Substitutions in a minibinder against toxin HigB-2

The target is the bacterial toxin HigB-2: MVIIETPIFTRRIQAVLADDEYRLLQDQLVQQPDAGKIIPGSGGLRKLRWSADGRGKRGGIRVIYYWFVSPEVILMLFAYPKNERDDLTTDQLKQLKKIVEGEFR

The starting binder is: SKKEKREEGLEKLVEFVKKFYKEMGKEQHKFYPKSPLTEKEKEIQKKFKKPFRKILKKYGFSDKAINLLVASVFAEPNQ

Co-folded model of the target and the binder:
Amino acid sequence: MVIIETPIFTRRIQAVLADDEYRLLQDQLVQQPDAGKIIPGSGGLRKLRWSADGRGKRGGIRVIYYWFVSPEVILMLFAYPKNERDDLTTDQLKQLKKIVEGEFR
Amino acid sequence: SKKEKREEGLEKLVEFVKKFYKEMGKEQHKFYPKSPLTEKEKEIQKKFKKPFRKILKKYGFSDKAINLLVASVFAEPNQ
């Protein structure tokens, strides 16, 4: 399994998790790559609800990623804290969807 | 066919990234936020970047996908 992070994902994940917490997230995704639910209409983008131990419900984050089953690759696309009122904008989702649907499938 | 070329391209992508991570001393399935690169790591990055672009172009990835993958694989870590 190979994990590839986009630059925006790297910036976002560094803002919301310590490095050792992010390592735990990576390990859990490697063990269960389908843990995130497919976002309807996205062409296979997945949204994972995740929190580190000891952070409680309010410390949760959302991770947007794509899982290529063969060969196994996880492309980490975006992350954000649960407490922010944010989803990907319609334009951001369209851009990510175009890349995944047109170029990787 | 286009589908076969794309699947072969994804396999080459994985092989290339695994080789690059191995030379950088990183695990294939773990990718931490990047630390500042040493001079040796910068030389390894230079060695891999052009061939990475060439392989992706050969296997039919668009310029948009290639730019995303290059930025993703070869982005420098925050300090």

All structures and binding outcomes here come from computation, not experiment.

The mutant H29Y+A65L scores about level with the starting design and is not kept. In a binder loop, Tyr29 retains the histidine's contact with target Val30 and adds target Ile3. In binder helix 3, Leu65 reaches beyond target Glu103 to Phe104. The larger side chains touch more hydrophobic surface, without a net predicted benefit.

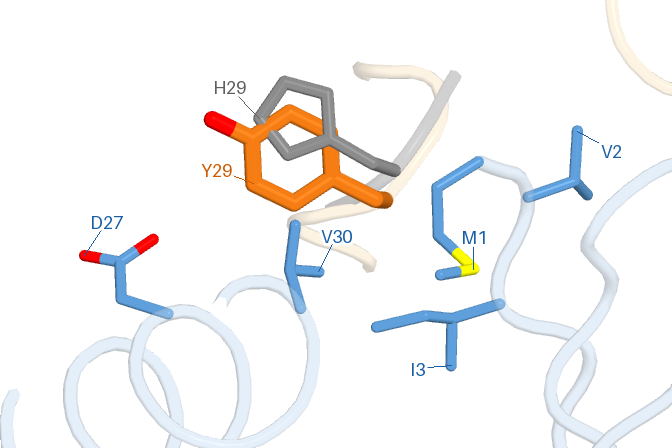
H29Y near target Ile3 and Val30, with the old side chain gray, the new one orange and target residues blue. Here and below, any dashes link polar atoms that lie close in one sampled model; some don't hold up in repeat predictions, and the text doesn't count them.

Y21L+H29E+S72I scores far below the starting design, and its complex cannot be modelled reliably. Leucine lacks the hydroxyl with which binder Tyr21 hydrogen-bonds to the backbone of target Ile3. Binder Glu29 would bring charge near target Val30, and Ile72 would add bulk beside target Ile4 to Pro7. Any of these could contribute.

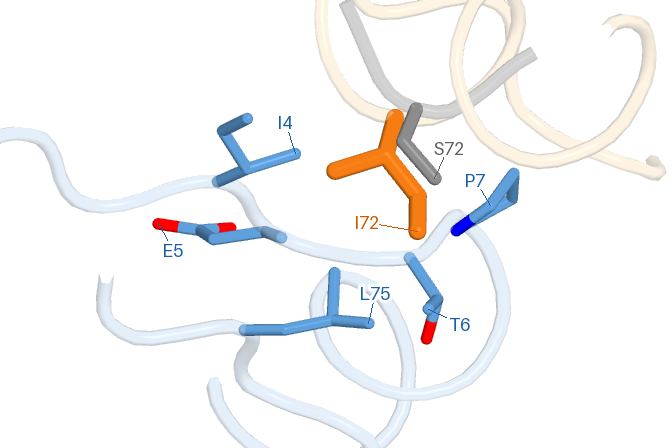
S72I overlaid on the earlier pose, beside target Ile4 to Pro7.

Y32K+S72N+V73P is predicted to be deleterious. Binder Lys32 engages target Tyr22 and Arg23, and binder Asn72 rests against target Glu5, but Pro73 gives up the valine's contact with target Ile4. Despite new contacts nearby, the binder also loses its Tyr21 hydrogen bond and the salt bridge from Lys30 to target Asp27. Proline may distort helix 3.

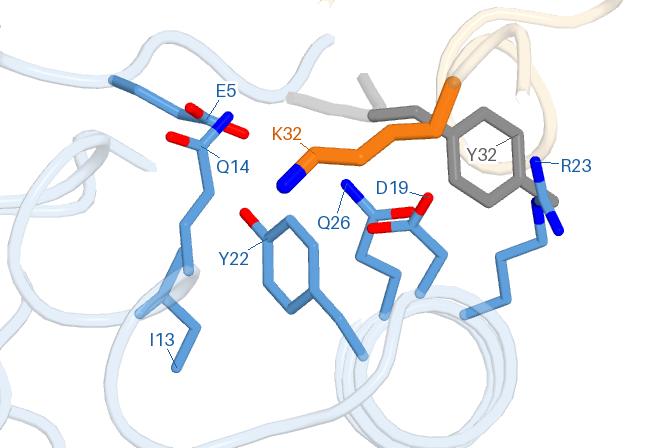
Y32K near target Tyr22 and Arg23.

R6P+G60N is predicted to be neutral, so the starting design stays. Binder Arg6 only grazes the target's C-terminus, and Pro6 makes no lasting contact, nor does either residue at loop position 60. Target Asp27 trades its salt bridge with binder Lys30 for a hydrogen bond with binder His29, which may compensate.

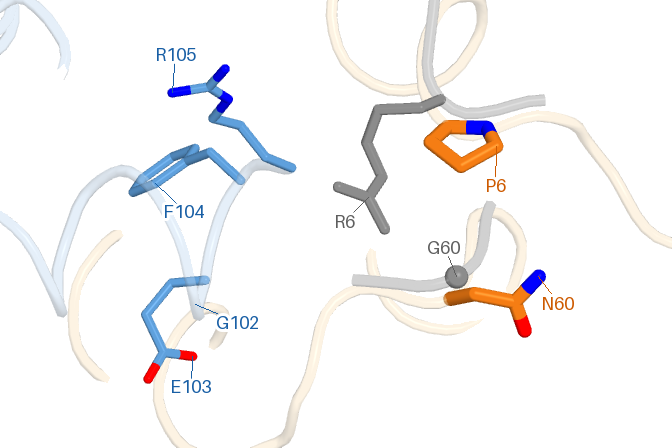
R6P+G60N with target Gly102 to Arg105.

S62N+S72H scores far below the starting design and yields no dependable binding geometry. Binder Ser62 normally hydrogen-bonds to target Glu103, while binder Ser72 lies close to target Ile4 to Pro7. Both replacements are larger and may not fit where serine does.

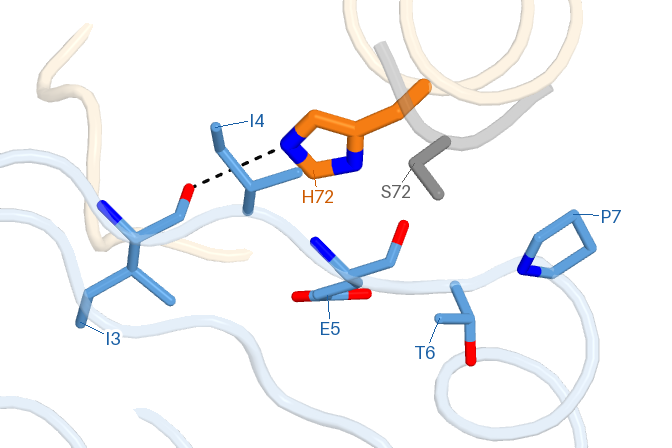
S72H beside target Ile3 to Pro7.

For L10P+Y32F+S72N, the prediction is strongly deleterious, and the binder's placement is uncertain. Binder Leu10 ordinarily sits against target Phe68, Pro71 and Phe104, so proline could both weaken this hydrophobic cluster and kink helix 1. Its effect cannot be separated from the lost hydroxyl at binder position 32 or the added bulk at 72.

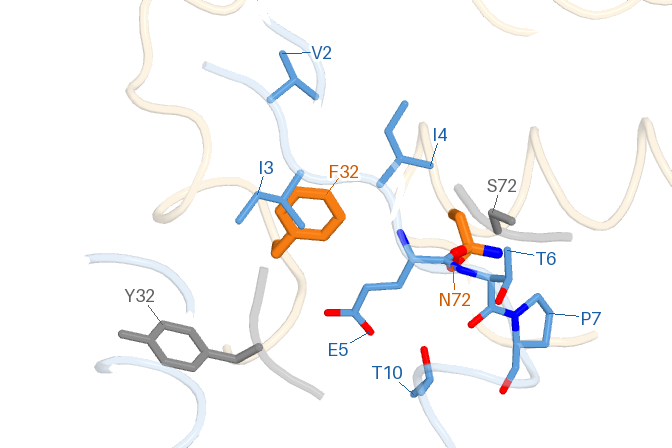
Y32F+S72N with target Val2 to Pro7 and Thr10.

L69Q+N78I falls far below the starting design, again without a reliable complex. Polar glutamine replaces the binder leucine that contacts target Phe104, and isoleucine cannot reproduce the hydrogen bond from binder Asn78 to target Gln14. Each plausibly mismatches its partner's chemistry.

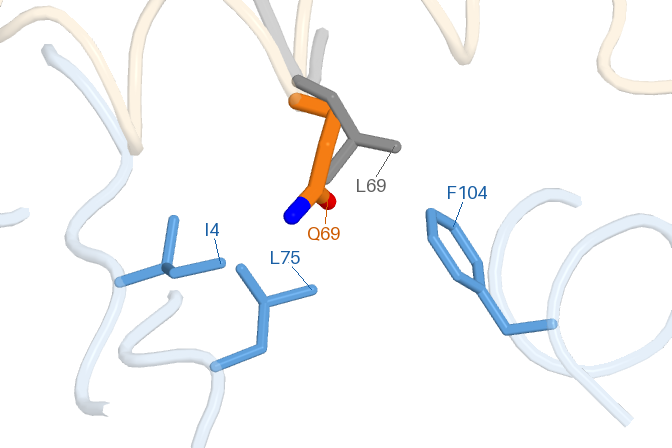
L69Q overlaid on the earlier pose, near target Ile4, Leu75 and Phe104.

K30Y+F31P scores above the starting design and becomes the best design so far. Binder loop position 30 exchanges its salt bridge with target Asp27 for aromatic packing against target Ile3 and Val30. Binder Pro31 also meets target Ile3, whereas the phenylalanine only brushed target Glu5. Elsewhere, binder Arg6 engages target Arg105 and binder Leu10 reaches target Val73, although the binder's Tyr21 hydrogen bond disappears. Covering nonpolar surface may outweigh the lost polar interactions.

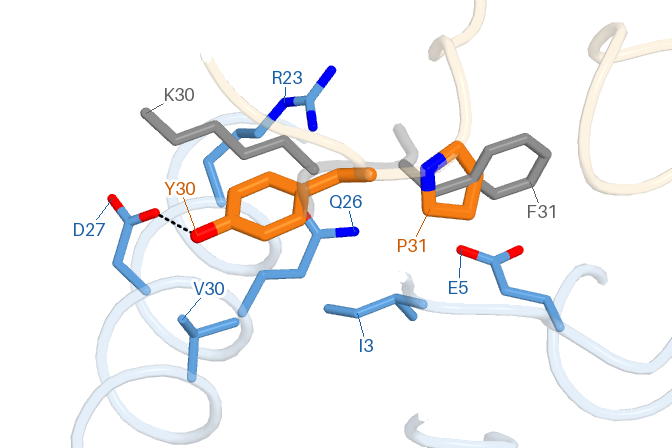
K30Y+F31P near target Ile3, Asp27 and Val30.

R6K+E11K+A75K is predicted to be beneficial and is carried forward. In binder helix 1, Lys6 loses the arginine's hold on target Arg105, while Lys11 touches target Pro71 as the glutamate did. Binder Lys75 approaches target Glu5, where alanine made no stable contact, and binder Tyr32 settles against target Thr10 and Gln14. Added positive charge may suit nearby target glutamates, but no single substitution can be credited.

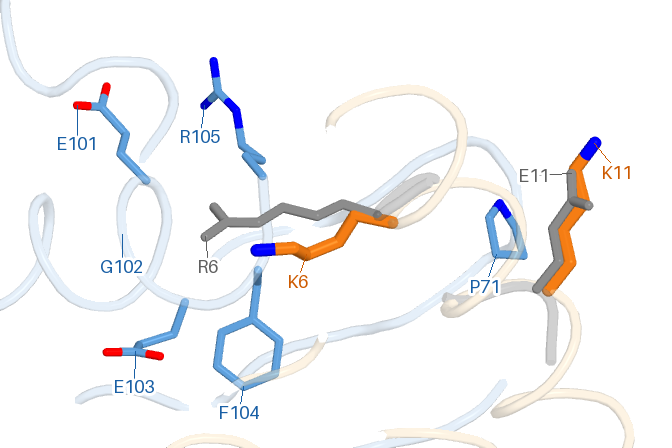
R6K+E11K with target Pro71 and Glu101 to Arg105.

K6Y+L69Y scores below the best design so far. Binder Tyr6 improves on the lysine's glancing contacts, hydrogen-bonding to the backbone of target Val100 and lying against Glu101, Gly102 and Phe104. However, binder Tyr69 keeps only target Ile4, where leucine also reached Phe104, and binder Ser62 loses its bond to target Glu103. The two rings may displace more useful interactions than they add.

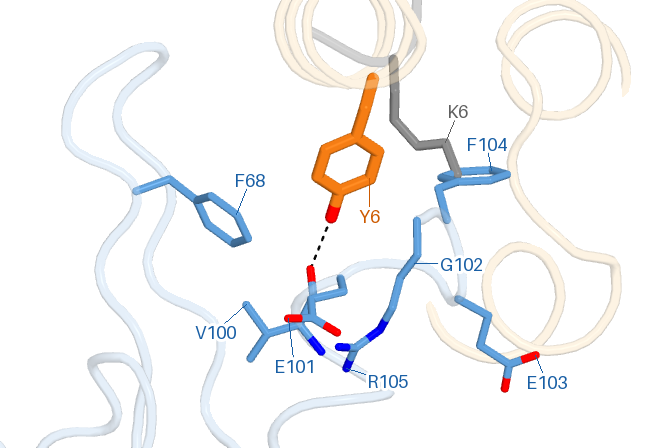
K6Y near target Val100 to Arg105.

E27D+S72P is predicted to be strongly deleterious. Binder Asp27 gains a salt bridge to target Arg23 from a previously unengaged loop position. Binder Ser72, which by now contacts target Ile4 and hydrogen-bonds to the backbone of Glu5, gives way to a proline lying against target Glu5, Thr6 and Pro7. Proline cannot donate that bond and may strain helix 3.

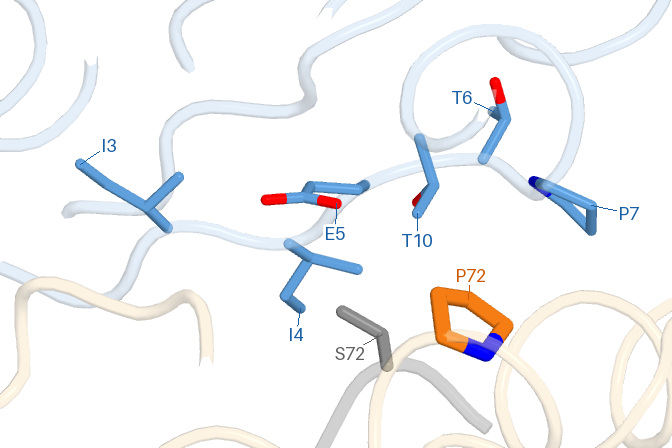
S72P beside target Ile4 to Pro7.

The mutant V14I+L69V scores below the best design so far. Binder Ile14 adds target Val73 to the valine's partners, Val2 and Pro71, and binder Val69 still reaches target Ile4 and Phe104. The contacts do not explain the decline, though β-branched valine may fill the space or support helix 3 less well than leucine.

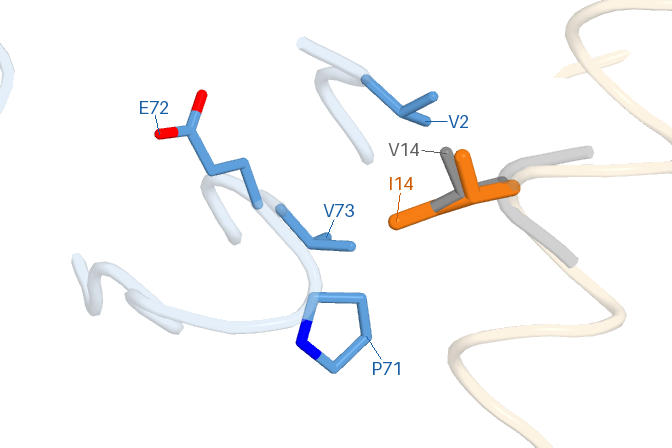
V14I among target Val2, Pro71 and Val73.

With K11I+E27H+A65V, the predicted effect is deleterious. Binder position 11 still touches target Pro71, position 27 stays unengaged, and Val65 adds target Phe104 to the alanine's contact with Glu103. Meanwhile, binder Tyr32, Leu68 and Ser72 lose their packing with target Gln14, Phe104 and Ile4, respectively. Valine may nudge helix 3 out of place.

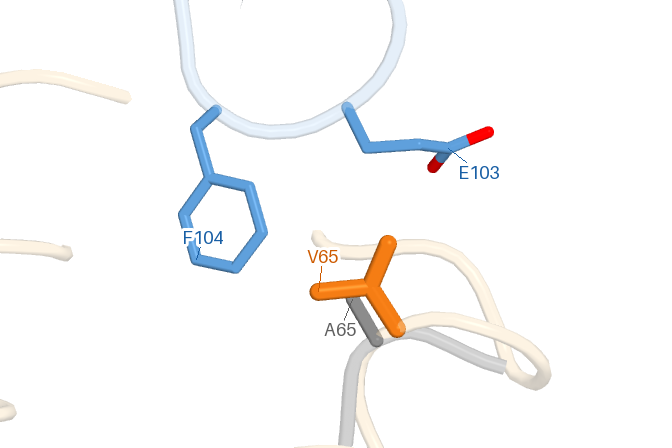
A65V beside target Glu103 and Phe104.

H29Y+P31I+L68Q also scores below the best design so far. Binder Tyr29 keeps target Ile3 and Gln26 while adding Val30 and a hydrogen bond to Asp27, and binder position 31 remains peripheral. Binder Gln68 retains only target Pro7, whereas leucine also covered Thr6 and Phe104. Lost hydrophobic packing is a plausible cause, since H29Y was earlier part of a neutral pair.

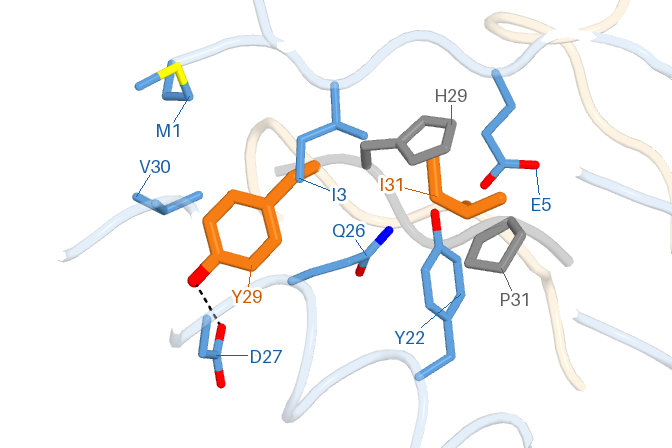
H29Y+P31I near target Ile3, Gln26, Asp27 and Val30.

K11I+K18R scores on a par with the best design so far and is not kept. Both helix 1 positions retain their contacts, 11 with target Pro71 and 18, faintly, with target Met1. This suggests that K11I was not the main liability in K11I+E27H+A65V.

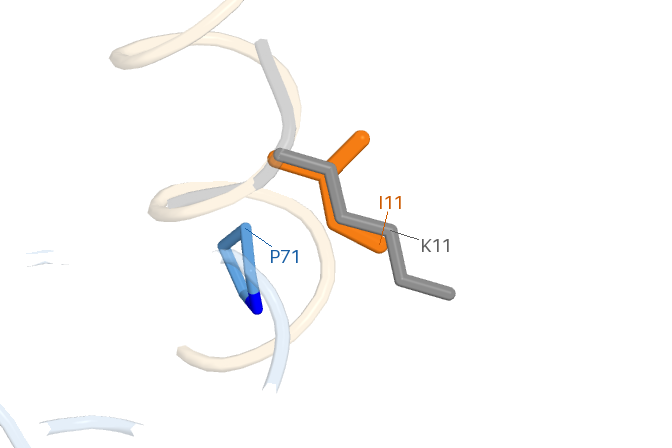
K11I beside target Pro71.

P31Y+Y32K is predicted to be beneficial and is retained. Binder Tyr31 has no persistent partner, where proline skimmed target Gln26, and binder Lys32 gives up the tyrosine's packing against target Thr10 and Gln14. The gains appear next door: binder His29 reaches target Met1, and binder Tyr30 contacts and hydrogen-bonds to target Glu5. The pair may act indirectly by letting the loop reseat.

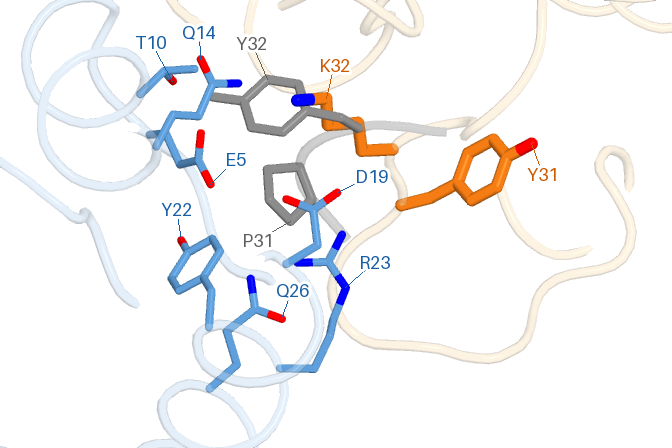
P31Y+Y32K with target Glu5, Thr10, Gln14 and Arg23.

The best design overall carries R6K+E11K+K30Y+F31Y+Y32K+A75K, scores far above the start and has a confidently modelled interface. Its sequence is: SKKEKKEEGLKKLVEFVKKFYKEMGKEQHYYKPKSPLTEKEKEIQKKFKKPFRKILKKYGFSDKAINLLVASVFKEPNQ

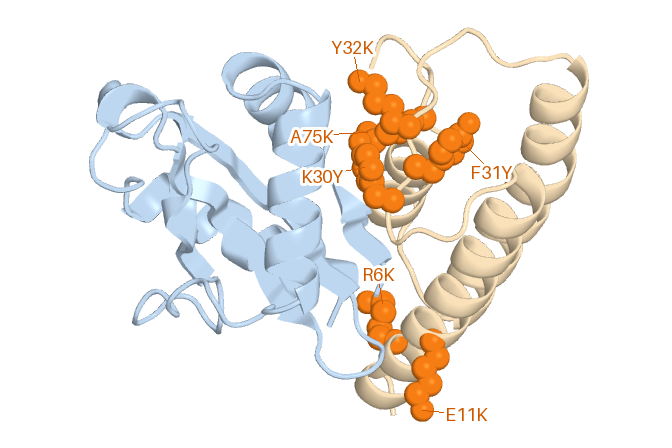
The final complex, with the target pale blue, the binder pale orange and side chains that differ from the start as orange spheres.

The predictions favor a binder that covers the nonpolar surface of the target's N-terminal strand and C-terminal helix. Binder Leu10, Val14 and Val17 together supply aliphatic packing against target Val2, Phe68 and Pro71. Binder Phe61, Leu68 and Leu69 gather around target Phe104, with the leucines also reaching target Pro7 and Ile4, respectively. In the binder loop, His29 pairs backbone to backbone with target Ile3, and tyrosine at 30 offers both a ring for packing and a hydroxyl for target Glu5.

Around this core, the favored polar residues are binder Ser62, bonded to target Glu103, binder Ser72, bonded to the backbone of target Glu5, and binder Lys75, which forms a salt bridge with that glutamate and a hydrogen bond to target Thr10. Although no substitution is tested alone, every mutant that replaces binder Leu10, Ser62, Leu68, Leu69 or Ser72 scores lower. The predictions thus disfavor polar or differently shaped replacements for these leucines, larger residues at these serines, proline at helical positions that pack against the target, and new peripheral contacts gained at the expense of the core.